# Tuning a minibinder against an archaeal Lrp/AsnC regulator

The starting design is a 76-residue helical minibinder that lies against a helical patch of an Lrp/AsnC family transcriptional regulator from a Nitrososphaeria archaeon.

Target sequence: MKRLDELDLKILDELYENAGSSIPRLSKKLGVKQSKVYSRVKRLMRKGVITRMTIEVNEEALGYNVKAFVGVNVESLERDKAAEEIAKIPEVVLVSEVTGRFDMIVEVHVKSLEDLYSVVSKKIAILPGVSHTETFIQLKKRSTLRKFALIKQT

Starting binder: SLELIRAFLKRQFGYLSSELFERFFAAIEAVDDGDDEGVERLYDALFDVLAAGGSNEAAVERVEEVAREILRERRQ

Computed backbone of the complex, before any changes:
């Protein structure tokens, strides 16, 4: 397996913070000619290191005021089908099949507590094989910017 | 994926007409063998013509010339 080099990691850091960064800007910031930066970004995409470029949205501005994580337990035979059906629910933004006391953790974004209850009780809990759900409403989120290049390296 | 690469390049090179972009993209894909060198030469070819005040079409024509040179070199 080919390892990523220092330049690759610095490019990832810049694009991770701002996917809209122009290649000319990256070139100036990193001290590398544009053609090299373009070829590296293309290679990172071709190798599947960069899987997509996206934006972060302030969902409260769109009225999505409630975020929750739903732990779901499902009988073994039904688990794959349940995960597929849950992933189709518009309010579901992520399905994580996990180890531990739940078979999956489902992240749900909705506009109200009433909508949350409806999704859990009428769209998730009714699926064949679902034996238990437990809902954790997000009260506060703290996050940090992920870094890939070694900070102390220089 | 190829769709991600195409979308990225189309946004970065939005000043190229659709026809010129497709020619440019085709040249890039023809040369790309997983190594940086060939693809980097094509980007250099484009930028060199544009920096000299050449048209977008002249720049893409130069890219296609360099692509053919690279592919010819590899057959030897």
């Amino acid at each position: 397996m080919k390892r990523l080099d220092e330049l690759d990691l610095k490019i990832l850091d810049e694009l991770y913070e701002n996917a809209g960064s122009s290649i000319p800007r990256l070139s100036k910031k990193l001290g590398v000619k544009q053609s090299k930066v373009y070829s590296r970004v293309k290679r990172l995409m071709r190798k599947g290191v960069i899987t997509r470029m996206t934006i972060e949205v302030n969902e409260e501005a769109l009225g999505y005021n409630v975020k929750a994580f739903v732990g779901v337990n499902v009988e073994s035979l039904e688990r794959d089908k349940a995960a597929e059906e849950i992933a189709k629910i518009p309010e579901v933004v992520l399905v994580s099949e996990v180890t531990g006391r739940f078979d999956m953790i489902v992240e749900v974004h909705v506009k109200s507590l009433e909508d949350l209850y409806s999704v859990v009780s009428k769209k998730i809990a009714i699926l064949p094989g679902v034996s238990h759900t437990e809902t954790f409403i997000q009260l506060k989120k703290r996050s940090t910017l992920r870094k890939f290049a070694l900070i102390k390296q220089t | 994926s190829l769709e991600l690469i195409r979308a990225f390049l189309k946004r970065q090179f939005g000043y190229l007409s659709s026809e010129l972009f497709e020619r440019f993209f085709a040249a890039i894909e023809a040369v790309d063998d997983g190594d940086d060198e060939g693809v980097e030469r094509l980007y250099d070819a484009l930028f060199d013509v544009l920096a000299a005040g050449g048209s977008n079409e002249a720049a893409v024509e130069r890219v296609e010339e360099v692509a053919r040179e690279i592919l010819r070199e590899r057959r030897q």

On the binder's first helix, L4, I5 and F8 cover a greasy area around target M45, while Q12 and F13 reach target Y38. Binder Y43 and F47, on the third helix, rest near target S35 and Y38. Acidic binder residues, including E29, D32 and D36, pair with the target's lysines and arginines.

Every structure and verdict here comes from computation, with no affinity ever measured. Each mutant is built on the best design so far, the working design, and compared with it.

## 1. L4I/Y43W

Binder L4 packs against target M45 and I50 through R52, and binder Y43 against target S35, Y38 and S39. With L4I/Y43W, the binder is predicted to bind far less tightly.

No reliable pose emerges. Isoleucine branches nearer the backbone and tryptophan is bulkier, so either could spoil a close fit.

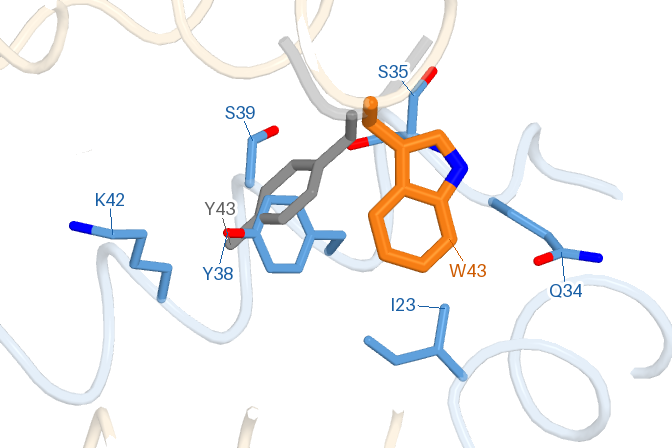
Y43W near target S35, Y38 and S39, with the old side chain gray, the new one orange and target residues blue. Only one of the repeated predictions is pictured each time, with dashes for its possible hydrogen bonds; the text follows the consensus of the predictions, so the two can differ.

## 2. E29A/D36S

Binder E29 forms salt bridges with target K42 and R46, and binder D36 with target R40 and R43. Here's my read on the prediction: probably a loss in affinity.

Binder A29 has no stable contact, and S36 only grazes target S39. Removing negative charge opposite such a basic surface is the likely cost, though the two shares can't be separated.

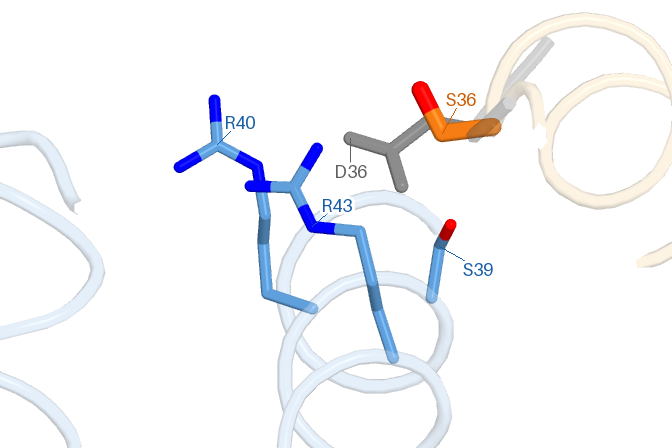
D36S beside target S39, R40 and R43.

## 3. L9F/Q12R

Binder L9 has no consistent target contact, while Q12 leans on target I23 and Y38. Scored against the target, L9F/Q12R shows a predicted gain in affinity and becomes the working design.

Binder F9 now packs against target Y38 and K42, and R12 hydrogen-bonds to the backbone of target A19. The larger ring and longer polar chain both reach new partners, so either may be responsible.

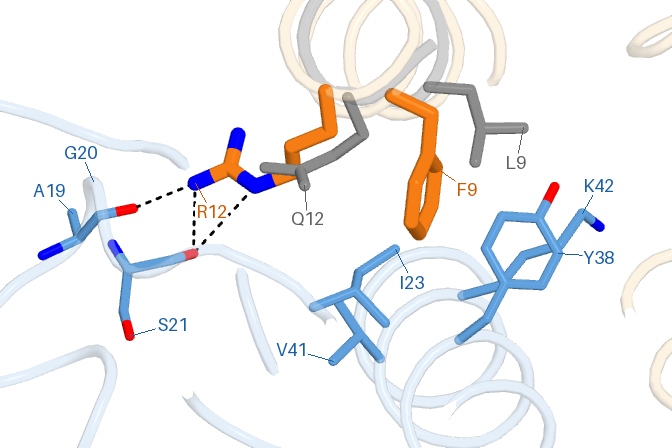
L9F and Q12R with target A19, I23, Y38 and K42.

## 4. R11Q

Binder R11 makes no lasting contact with the target. Relative to the working design, R11Q is predicted to be an equivalent binder, and it is not kept.

Glutamine finds no partner either, which probably explains why losing the charge matters little in this design.

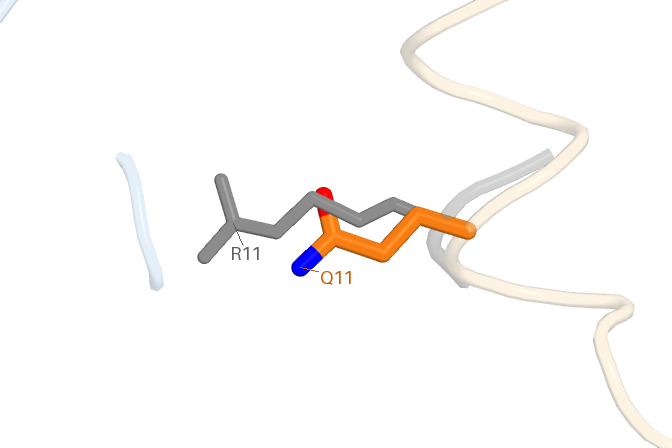
R11Q, with no target residue close enough to draw.

## 5. F9L/Y43K

Binder F9 touches target Y38 and K42, and binder Y43 touches target S35 and Y38. The affinity forecast for F9L/Y43K is a steep decline.

The model cannot place the binder confidently. The starting design docked with L9, so I suspect the lysine, which trades a packing ring for positive charge near a basic surface. Neither mutation is tested alone here.

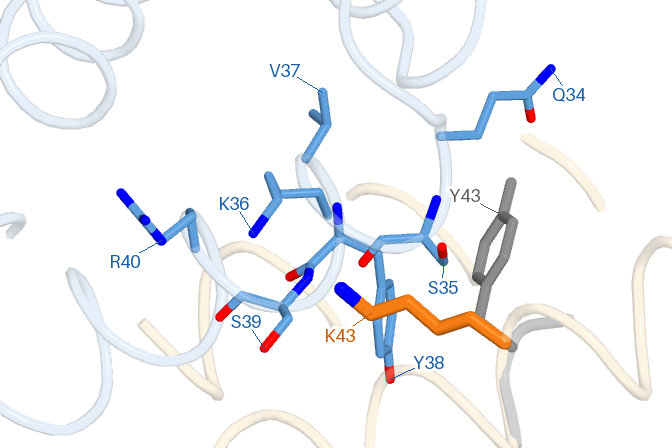
Y43K laid onto the earlier design's pose, near target S35, Y38 and S39.

## 6. I5W/F13L

Binder I5 sits against target K42, M45 and R46, and binder F13 against target Y38. Predicted binding after I5W/F13L is worse than the working design's.

Binder W5 keeps target K42 and M45 but loses R46, while L13 barely reaches Y38. Binder L4 and F8 regain some packing, apparently too little to compensate.

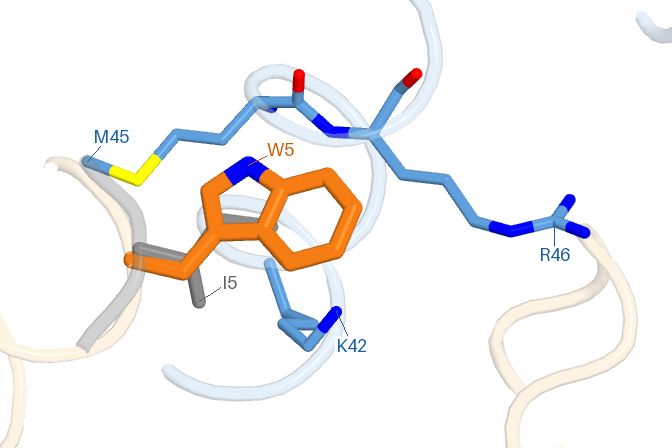
I5W against target K42, M45 and R46.

## 7. F13Y

Binder F13, which packs against target Y38, gains a hydroxyl. With F13Y, the modelled binder appears to bind much less tightly.

No dependable pose remains. The hydroxyl may lack room or a hydrogen-bond partner, but there are no contacts to confirm that.

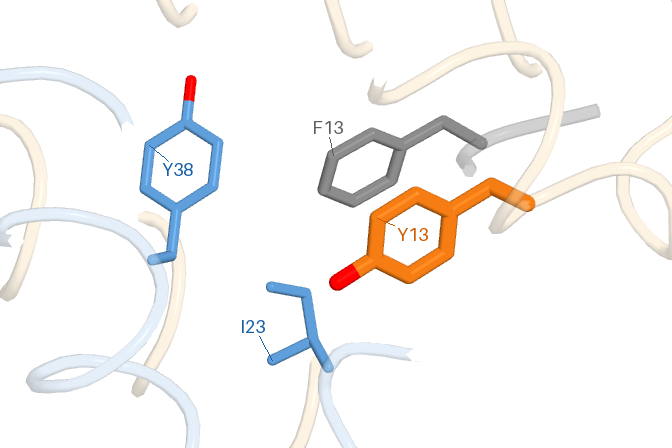
F13Y near target I23 and Y38.

## 8. F9R

Binder F9 lies against target Y38 and K42. My read on the computed result for F9R: probably a large loss in affinity.

The binder has no convincing placement. Arginine brings positive charge close to target K42 and replaces a hydrophobic ring, both plausible penalties.

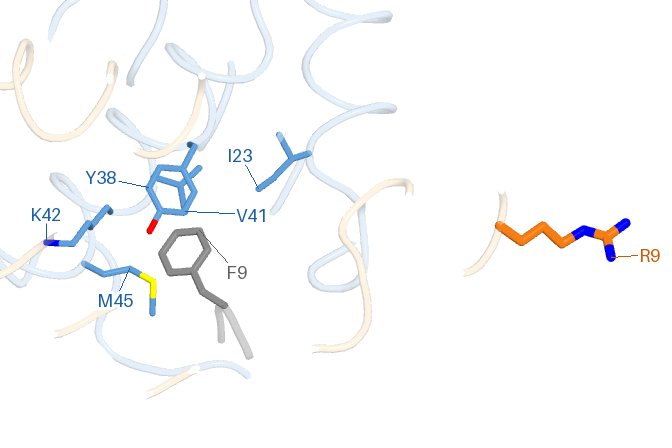
F9R laid onto the earlier design's pose, near target Y38, V41 and K42.

## 9. F24D/D36H

Binder F24 has no steady target contact, while D36 touches target S39 and pairs with R40 and R43. Against the target, F24D/D36H scores as a large predicted loss in affinity.

The complex is too uncertain to read. Histidine gives up the charge suited to those arginines, and aspartate at 24 could disrupt the binder's own core.

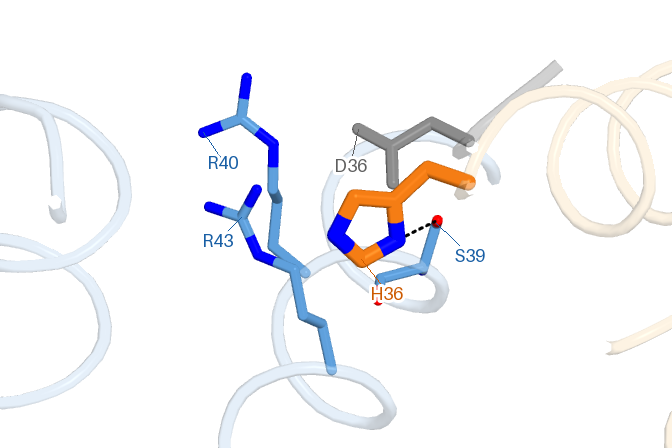
D36H facing target S39, R40 and R43.

## 10. F8L

Binder F8 nestles among target V41, M45 and M53. Relative to the working design, F8L is expected to make a far poorer binder.

No trustworthy pose is found. With these particular neighbors, the smaller leucine may leave the hydrophobic patch underfilled.

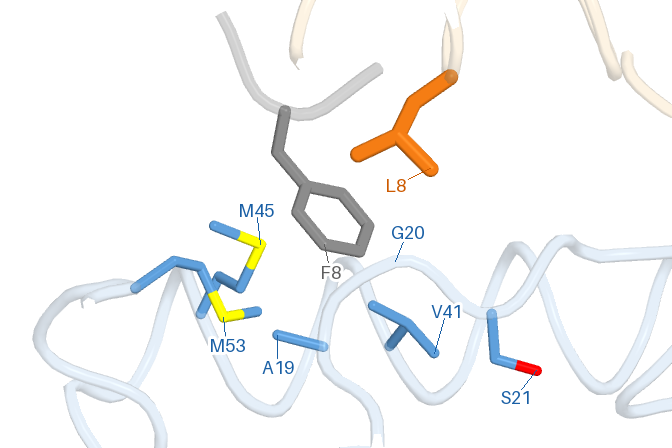
F8L laid onto the earlier design's pose, near target V41, M45 and M53.

## 11. F9D/D36L

Binder F9 contacts target Y38 and K42, and binder D36 contacts target S39, R40 and R43. The affinity call for F9D/D36L is a sharp predicted decline.

Again the binder fails to settle into a clear pose. A packing site turns charged and a salt-bridging site turns greasy, and either mismatch might be enough.

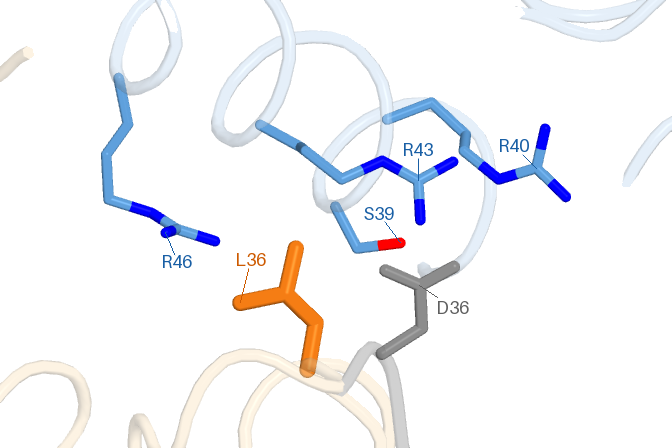
D36L near target S39, R40 and R43.

## 12. L2N/F47M

Binder L2 has no regular target contact, and F47 now packs only against target Q34. Modelled binding after L2N/F47M is better than the working design's, so both mutations carry forward.

Binder N2 stays uninvolved and M47 just brushes target Q34. Elsewhere, binder E40 gains packing and a hydrogen bond with target S39. The benefit may be indirect, since the mutated residues' own contacts don't explain it.

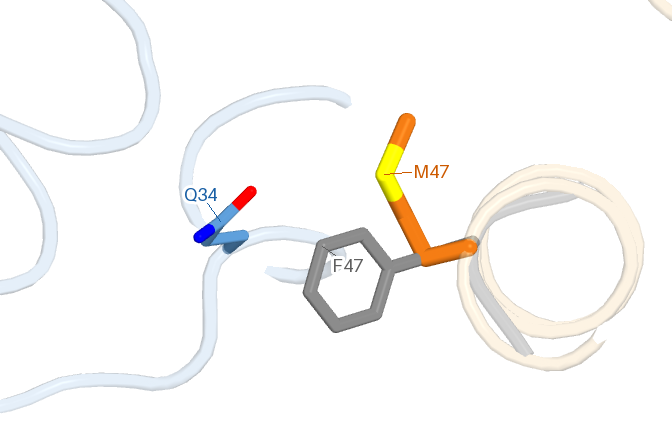
F47M next to target Q34.

## 13. F8Y/Y43F

Binder F8 packs on target V41, M45 and M53. Binder Y43 hydrogen-bonds to target Q34 and packs there and on I23, S35 and Y38. With F8Y/Y43F, the binder is predicted to bind less tightly.

Both rings keep their packing partners, but binder F43 lacks the hydrogen bond, and E40 loses target S39. The missing hydroxyl at 43 could be the cost, as could the added one beside the methionines.

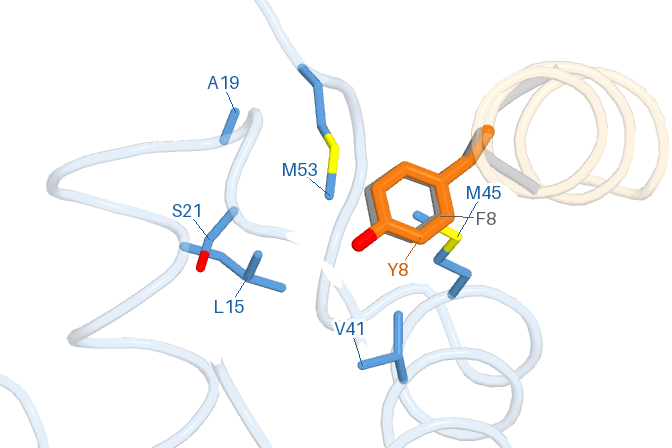
F8Y among target V41, M45 and M53.

## 14. L4N/G34L

Binder L4 rests on target M45, T51 and R52, while G34, in a loop, skims target R46. Here's my read on this prediction: probably a major loss in affinity.

Binder N4 hardly touches target M45 and T51, and L34 makes no stable contact. Salt bridges to target R40 and K36 also disappear. Asparagine probably suits the greasy patch poorly, and replacing glycine may distort the loop.

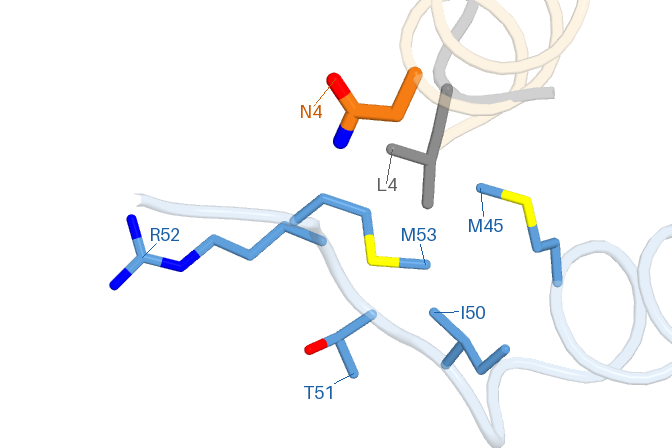
L4N near target M45, T51 and R52.

## 15. L46Y

Binder L46, on the third helix, has no sustained target contact. Scored against the target, L46Y gives a predicted gain in affinity and joins the working design.

The tyrosine doesn't engage the target either. However, binder F8 adds target I23 and Y38, and R11 hydrogen-bonds to target A19's backbone, while F9 loses target I23, V41 and K42. Repacking within the binder may be repositioning its first helix.

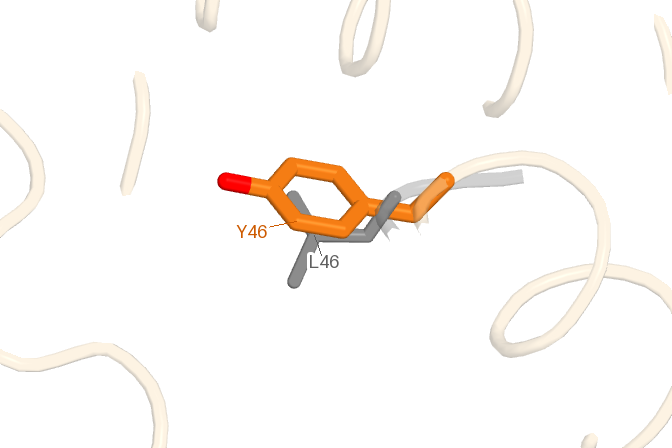
L46Y, with no target residue near enough to draw.

## 16. F8L/I28L

Binder F8 now touches target I23, Y38, V41, M45 and M53, and binder I28 touches target Y38 and K42. Relative to the working design, F8L/I28L is predicted to bind about equally well, and it is not adopted.

Binder L8 packs on target Y38, V41, K42 and M45, while L28 keeps only Y38. Compare mutant 10, where F8L fared badly. Context evidently matters, though the difference could lie in I28L or in the mutations adopted since.

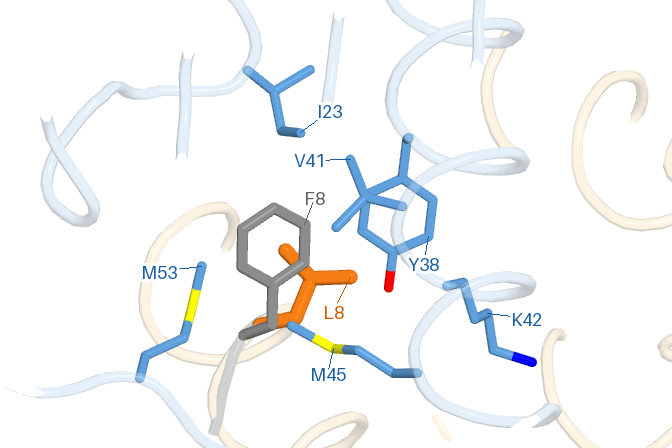
F8L among target Y38, V41, K42 and M45.

## 17. R11E/E40D

Binder R11 now hydrogen-bonds to the backbone of target A19 and S21 and packs on G20. Binder E40 lies against target S35 and K36, forming a salt bridge with the lysine. The affinity forecast for R11E/E40D is a large decline.

Binder E11 loses its hold on that loop, while D40 keeps the salt bridge and hydrogen-bonds to target S39. I suspect position 11, since glutamate cannot donate hydrogen bonds as arginine does, but the pair isn't separated. Unlike in mutant 4, this arginine had contacts to lose.

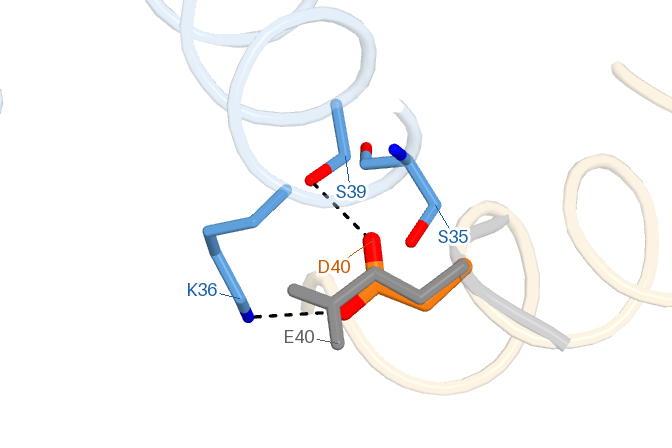
E40D with target S35, K36 and S39.

## What this target wants

The best design is mutant 15, which carries L2N/L9F/Q12R/L46Y/F47M and is predicted to bind far better than the start, with a confidently modelled interface.

Final binder: SNELIRAFFKRRFGYLSSELFERFFAAIEAVDDGDDEGVERLYDAYMDVLAAGGSNEAAVERVEEVAREILRERRQ

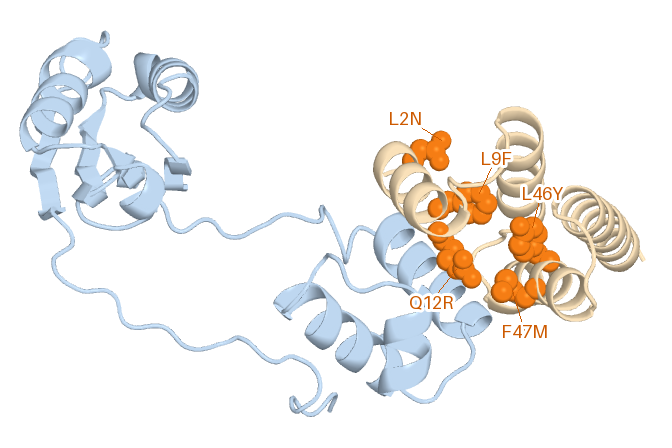
The final complex, with the target pale blue, the binder pale orange and side chains that differ from the start as orange spheres.

The predictions favor a hydrophobic first helix, with binder L4, I5 and F8 covering the area around target M45. Phenylalanine is the safer choice at 8, although leucine passes in one setting. Target Y38 draws binder F9, I28, V39 and Y43, whose hydroxyl also reaches target Q34. Arginines at binder 11 and 12 supply hydrogen bonds to the target's A19–S21 loop and Q34, respectively.

Along the target's basic face, the predictions favor acids at binder 29, 32, 36, 40 and 44, meeting target K33, K36, R40, K42, R43 and R46. They disfavor charge at binder 9 and tyrosine at 13. Mutants that strip the acid from 36 or replace L4 or Y43 also fare poorly, though always alongside a second mutation. Finally, residues off the interface deserve attention: tyrosine at binder 46 improves predicted binding without any steady target contact.